Shaping a nanobody for a helical face of acylphosphatase-2

A binder for this face of acylphosphatase-2 has to cover a few nonpolar side chains on two helices while accommodating the acids and bases around them. Covering nonpolar surface generally helps, but taking water away from a charge is costly unless a partner replaces it.

The target sequence is: MANLAKATGKLKSVDYEVFGRVQGVCFRMYTEDEARKLGVVGWVKNTRQGTVTGQVQGPEDKVNSMKAWLSRVGSPSSRIDRIDFNDEKEITKLQYNGFSTRY

The starting nanobody is: QVQLAESGGGLVQAGGSLRLSCAASGRISKFYGMGWFRQAPGKERDFVAGIMVVTGRTYYADSVKGRFTITRDNYKNTLYLQMDSLKPEDTAVYYCKGIGTDSPTNRLREVWGQGTLVTVSS

This is the structural model for those sequences.
């Protein structure tokens, strides 16, 4: 096995909750699209409290990129007031096969 | 201390152009995303444009699409905003934002610049 396959770094998992005018169809669609293009796995969903929540897993650099995107560097169509990241941890294997919208 | 420093603002006539720069200095070891925001008097700070460092993908507010271009110099850690076909509505203080790893703590941090004023006269 080539050493390059082992150079992906550690896998991370993070939960997130996004506050603001964020429950539009566009935000979840953009989130799902960005996650797939970055190659991270997990899910996104609307809550009945009016927030958007989910989980992102993948190589640390890609998870950090997704966190940056969620923090309004790349999400132009919603008004994000605040984002919380919780339960950020190292994992040994991915727990999802892709990135999906949950309902 | 991490600092972002904007420059290039000023007074310009409608239809004109400006190029804003944002130089990063300090303890951010790696940026994952950078962007421009603007705030007109009495209004909230609005997203203008963003760039994702890893993918190079760019994003624009509808109000500036086709007129503004965000770019980043990979070697100098400098973010640019080329603003063409300026309108009086573009008058605002423009802020640079970055999200990256804080070297001492190894945590992601959101950092903002101090802003640069752009005034577009008719």
């Amino acid at each position: 096995m080539a050493n390059l396959a082992k150079a992906t770094g550690k896998l991370k998992s993070v939960d997130y909750e996004v506050f603001g005018r964020v429950q539009g169809v566009c935000f979840r669609m953009y989130t799902e699209d960005e996650a797939r293009k970055l190659g991270v796995v997990g899910w996104v969903k609307n809550t009945r409290q009016g927030t958007v929540t989910g989980q992102v897993q993948g190589p640390e650099d890609k998870v950090n990129s997704m966190k940056a995107w969620l923090s309004r560097v790349g999400s132009p169509s919603s008004r994000i007031d605040r984002i919380d990241f919780n339960d950020e941890k190292e994992i040994t294997k991915l727990q999802y096969n892709g990135f999906s919208t949950r309902y | 201390q991490v600092q972002l420093a904007e420059s290039g603002g000023g007074l310009v006539q409608a239809g004109g152009s400006l190029r804003l720069s944002c130089a990063a200095s300090g303890r951010i070891s790696k940026f994952y995303g950078m962007g421009w925001f603007r705030q007109a008097p009495g209004k909230e700070r609005d997203f203008v444009a963003g760039i994702m460092v890893v993918t190079g993908r760019t994003y624009y507010a509808d109000s500036v699409k086709g007129r503004f271009t965000i770019t980043r110099d990979n070697y100098k850690n400098t973010l640019y905003l080329q603003m063409d076909s300026l309108k009086p509505e573009d008058t605002a203080v423009y802020y640079c934002k970055g999200i990256g790893t804080d070297s001492p703590t190894n945590r992601l941090r959101e950092v903002w610049g101090q802003g640069t004023l752009v005034t577009v006269s008719s």

Numbering runs sequentially along each chain, without an antibody numbering scheme. Both the structures and the binding outcomes here are computed, not measured. Each variant is compared with the baseline, the best design up to that point, and substitutions are always in the binder.

The first variant is Tyr59Lys + Leu108Gly. Tyr59, in CDR2, hydrogen bonds to target Glu34 and lies against Trp69, Gly74 and Pro76, while Leu108, in CDR3, rests on target Asn64 and Lys67. The pair is predicted to leave the binder holding the target much less tightly, so the baseline stays. No reliable bound arrangement emerges. Losing an aromatic ring and a leucine side chain plausibly strips away too much packing, though either could be responsible.

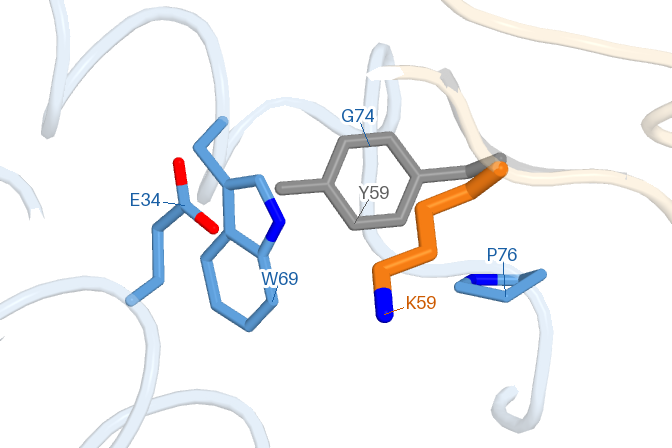
Tyr59Lys laid onto the earlier pose near target Glu34, Trp69, Gly74 and Pro76, with the old side chain gray, the new one orange and target residues blue. These views use one predicted model apiece and draw its polar contacts as dashes; the description keeps to bonds found in a majority of the models.

Next is Val54Leu + Ile99Val + Arg109Glu. Val54 in CDR2 only grazes target Ser65. In CDR3, Ile99 touches target Ala68, Ser71 and Val73, and Arg109 has no lasting contact. The computed effect on binding is favorable, and all three carry forward. Leu54 reaches Asp61 as well as Ser65, Val99 keeps Ala68 and Val73, and Glu109 stays out of contact. Leucine's longer reach is a reasonable explanation, but the substitutions cannot be credited separately.

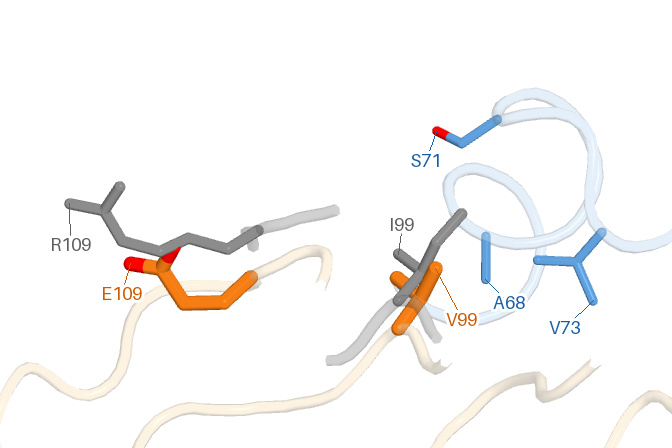
Ile99Val and Arg109Glu, with target Ala68, Ser71 and Val73.

Leu54Tyr + Lys97Glu + Val99Tyr changes both of those packing positions, along with CDR3's Lys97, which hydrogen bonds to the backbone of target Ser71 and touches Val73. In the model the binder now engages the target far less readily, and the variant is dropped. It has no convincing pose. Two large rings may not fit where leucine and valine sat, and the charge reversal could also contribute.

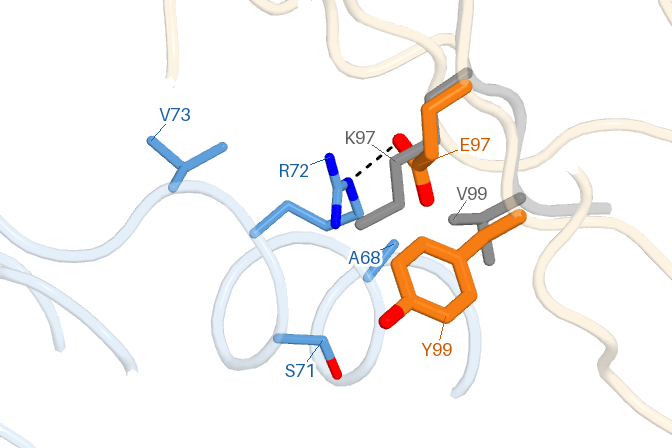
Val99Tyr and Lys97Glu beside target Ala68, Ser71, Arg72 and Val73.

Gly56Glu + Lys97Ile pairs a CDR2 glycine that makes no steady contact with the same lysine beside target Ser71 and Val73. The prediction has the binder holding about as tightly as before, and the baseline is kept. Neither new residue settles against the target, although framework Glu44 gains a salt bridge to target Arg79 and binder Met52 reaches Val73. The lysine's hydrogen bond seems dispensable, or else these gains offset its loss.

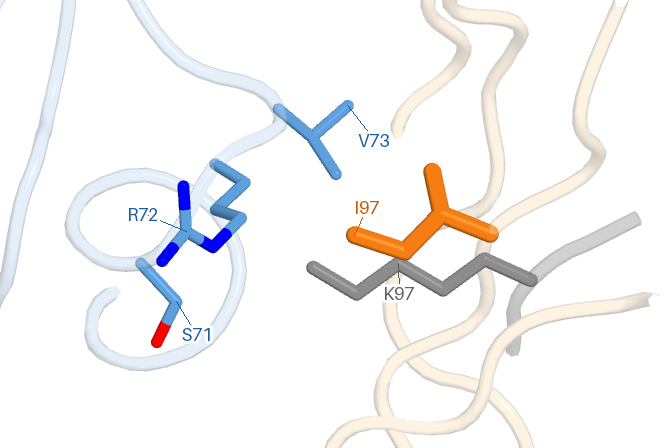
Lys97Ile near target Ser71, Arg72 and Val73.

Leu54Glu puts an acid in place of the leucine lying against target Asp61 and Ser65. Its modelled effect on binding is detrimental, so leucine stays. Glu54 does form a salt bridge with target Lys62 and a hydrogen bond with Ser65, but binder Met52 loses Ala68 and binder Lys97 ends up near the like charge of target Arg72. The new polar contacts probably fail to repay the cost of partly burying a carboxylate near Asp61.

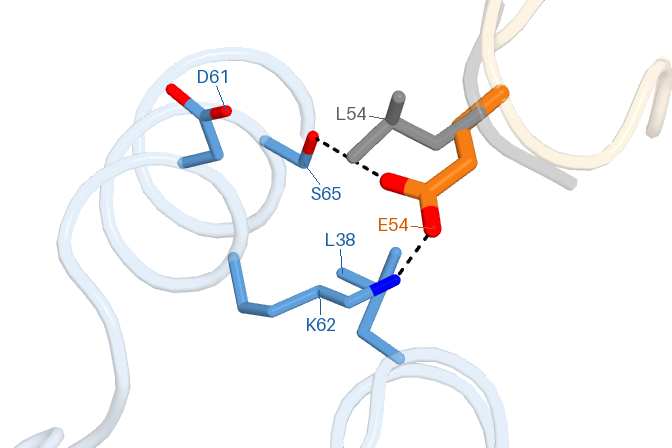
Leu54Glu among target Leu38, Asp61, Lys62 and Ser65.

Met52Val + Tyr59Arg alters the CDR2 residues that share target Trp69. Met52 also touches Ser65 and Ala68, while Tyr59 touches Gly74 and hydrogen bonds to Glu34. The resulting binder is predicted to bind much less readily and is set aside. No dependable complex is found. Valine lacks methionine's reach and arginine is a poor stand-in for a phenol ring, so the likely problem is uncovering the tryptophan.

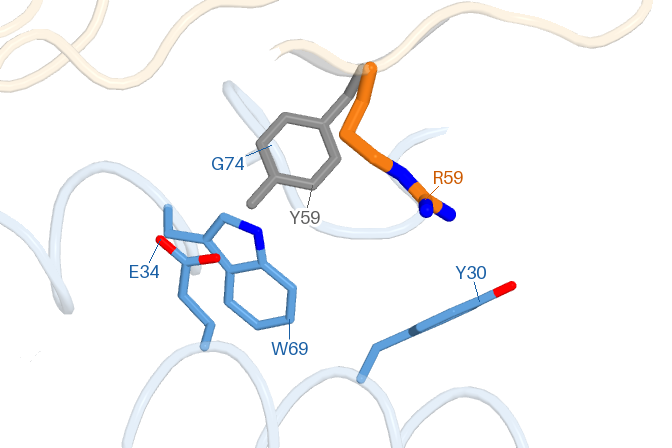
Tyr59Arg laid onto the earlier pose, with target Tyr30, Glu34, Trp69 and Gly74.

In Phe31Ile + Leu54Val + Thr58Ile, only the leucine starts with steady contacts, to target Asp61 and Ser65. The combination is expected to loosen the binder's hold and is not kept. Val54 touches only Ser65, and neither isoleucine engages the target. Binder Glu44 pairs with target Arg79 but also approaches the like-charged Asp81. This fits a preference for more reach at 54, although the other substitutions could affect loop shape.

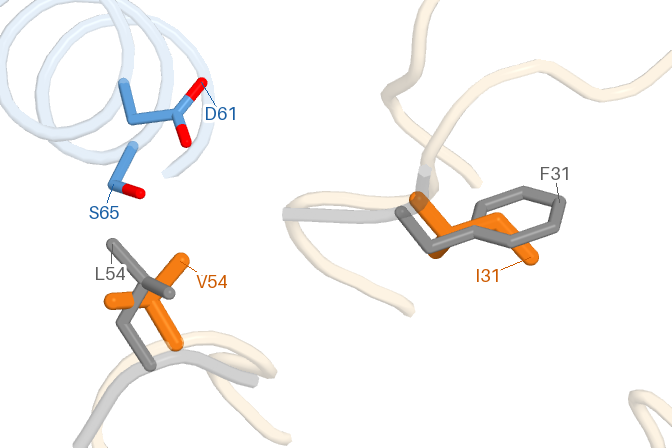
Leu54Val and Phe31Ile, with target Asp61 and Ser65.

Gly33Met adds a side chain to a CDR1 position that just brushes target Ala68 and Val73. The computed effect is neutral, and the baseline keeps glycine. Met33 contacts Ala68, Trp69 and Val73, but binder Met52 loses Ala68, and binder Lys97 gives up its hydrogen bond and sits close to target Arg72. The added packing and the disturbance to its neighbors appear to cancel.

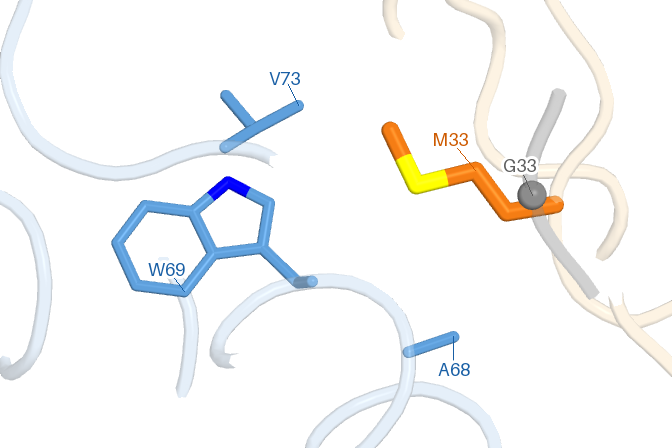
Gly33Met next to target Ala68, Trp69 and Val73.

Arg57Tyr replaces a CDR2 arginine that forms salt bridges with target Asp33 and Glu34 while lying against the like-charged Lys37. With this substitution, the binder is predicted to engage far less readily, and it goes no further. The model cannot place it with confidence. A rigid ring may fit poorly among these charged side chains, while also giving up the salt bridges.

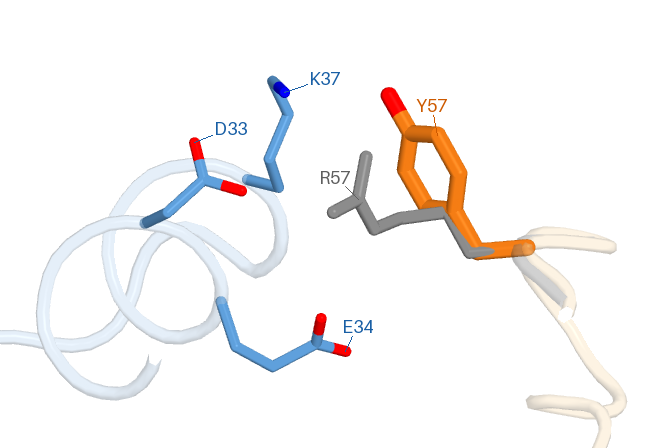
Arg57Tyr laid onto the earlier pose beside target Asp33, Glu34 and Lys37.

Met52Gln + Arg57Thr changes that same arginine and the methionine covering target Ser65, Ala68 and Trp69. The modelled result is a much weaker hold, so the baseline stands. There is no trustworthy pose to inspect. Glutamine would bring a polar amide onto largely nonpolar surface, which could be costly, but threonine's share of the loss is unknown.

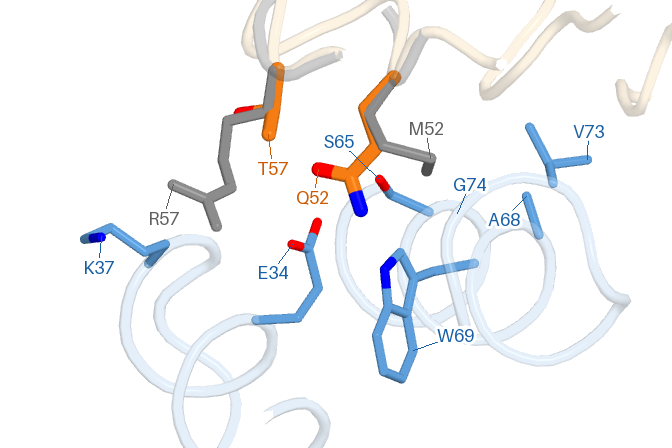
Met52Gln and Arg57Thr laid onto the earlier pose, with target residues including Glu34, Lys37, Ala68 and Trp69.

Lys30Arg + Tyr32Ile lies in CDR1, where Lys30 lightly touches target Asp61 and Tyr32 spreads across Asp61, Asn64 and Ser65. The predicted effect on binding is strongly detrimental, and neither is retained. A credible bound pose is lacking. Since arginine preserves the charge, suspicion falls on losing tyrosine's broad ring and hydroxyl, though this variant does not isolate it.

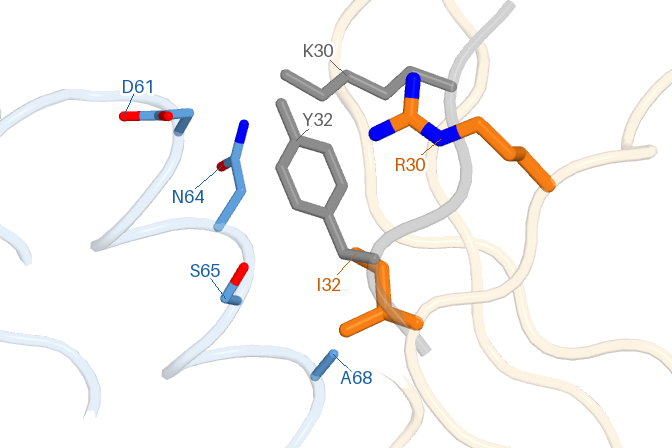
Tyr32Ile and Lys30Arg near target Asp61, Asn64, Ser65 and Ala68.

Arg57Ser + Lys97Ile removes two positive charges, the arginine beside target Asp33, Glu34 and Lys37 and the lysine at target Ser71 and Val73. The binder is now computed to bind much more readily, and this becomes the baseline. Ser57 hydrogen bonds to Glu34 and Lys37, and Ile97 lies against target Arg72. Binder Thr55 also hydrogen bonds to Glu34, and Leu54 extends to target Leu38 and Lys62.

A small serine may let CDR2 settle closer, which tyrosine would not allow, and both substitutions remove a charge near a target base. Lys97Ile made no net difference alongside Gly56Glu, which points toward serine or the combination, but serine is never tested alone.

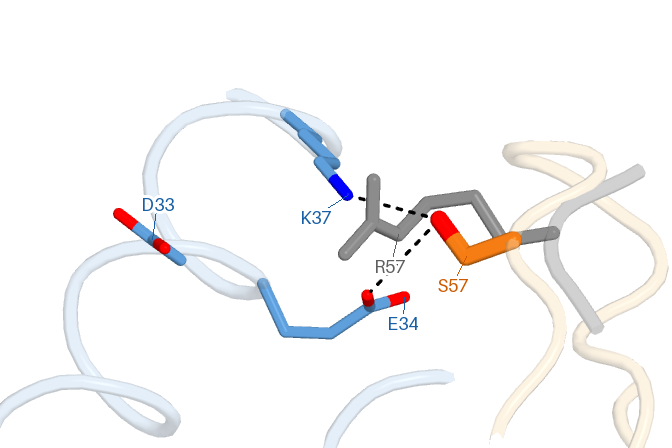
Arg57Ser with target Asp33, Glu34 and Lys37.

Glu110Ala shortens a CDR3 residue that, in this baseline, lies along target Arg72 and forms a salt bridge with it. Alanine is predicted to leave the binder much less tightly bound, so glutamate stays. The complex no longer has a well-defined pose. As a single substitution, this is good evidence for Glu110's importance, probably as the counter-charge to an arginine flanked by nonpolar binder residues.

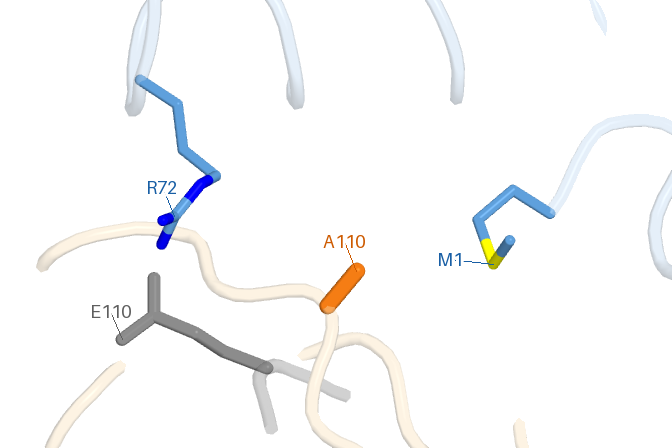
Glu110Ala with target Met1 and Arg72.

Leu54Ile moves the branch point of a side chain now touching target Leu38, Asp61, Lys62 and Ser65. The expected effect on binding is neutral, and leucine is retained. Ile54 keeps Leu38 and Asp61, while binder Lys30 loses its salt bridge to Asp61. A nonpolar group of this size apparently matters more than its exact shape.

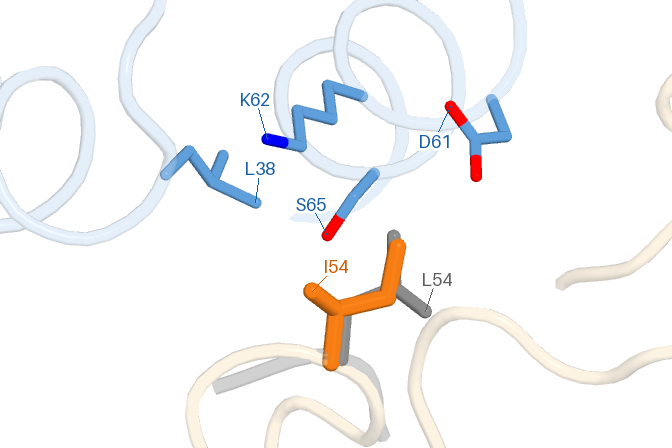
Leu54Ile among target Leu38, Asp61, Lys62 and Ser65.

Leu54Lys + Asn106Arg + Leu108Asn replaces that leucine, a CDR3 asparagine that skims target Glu60, and the leucine resting on target Asn64 and Lys67. The model has this binder associating far less readily, and it is discarded. It finds no secure placement. Making both leucines polar likely sacrifices packing, and Lys54 would sit near target Lys62, but the causes cannot be separated.

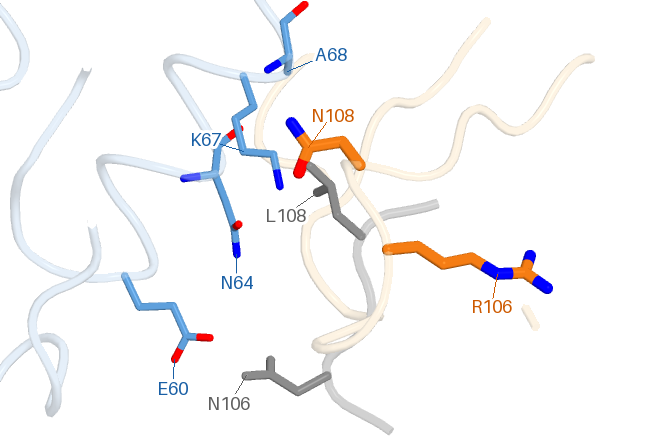
Leu108Asn and Asn106Arg laid onto the earlier pose near target Glu60, Asn64, Lys67 and Ala68.

Gly33Met is tried on the current baseline, where the glycine only brushes target Ala68. It is predicted to tighten binding and is carried forward. Met33 rests against target Val73 and binder Tyr59 gains a hydrogen bond to target Lys37, while Thr55 and Ser57 lose their hydrogen bonds to the target. With isoleucine at 97, there is no lysine to push toward Arg72, which may explain why the same substitution was neutral earlier.

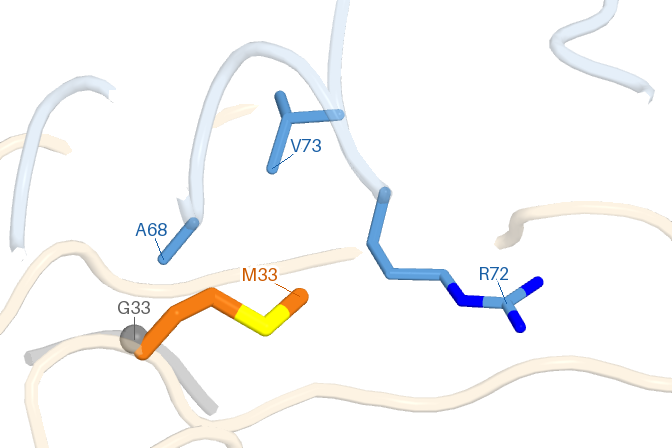
Gly33Met beside target Ala68, Arg72 and Val73.

The best design overall carries Gly33Met + Val54Leu + Arg57Ser + Lys97Ile + Ile99Val + Arg109Glu. It has a confidently modelled interface and is predicted to bind far better than the start.

Its sequence is: QVQLAESGGGLVQAGGSLRLSCAASGRISKFYMMGWFRQAPGKERDFVAGIMVLTGSTYYADSVKGRFTITRDNYKNTLYLQMDSLKPEDTAVYYCIGVGTDSPTNRLEEVWGQGTLVTVSS

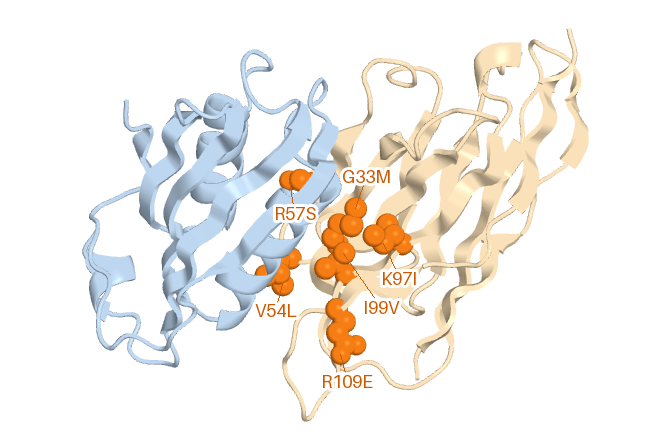
The final complex, with the target pale blue, the binder pale orange and side chains that differ from the start as orange spheres.

The predictions favor nonpolar cover over target Ala68, Trp69 and Val73, supplied by binder Met33, Met52, Tyr59 and Val99, with Tyr59 also hydrogen bonding to target Glu34 and Lys37. They favor leucine or isoleucine at binder position 54 against target Leu38 and Asp61, and an acid at 110 to pair with target Arg72. Small Ser57 and nonpolar Ile97 are favored together. Binder Tyr32 and Leu108, along the helix around target Asn64, look worth keeping, although they were only changed in combinations.

The same predictions argue against a charge at 54, a bulky ring at 57 and removing the acid at 110. Less directly, they discourage shortening the packing residues at 52 and 108 or making them polar, and swapping Tyr59 for a basic residue. On this surface, a new salt bridge does not necessarily make up for lost nonpolar fit.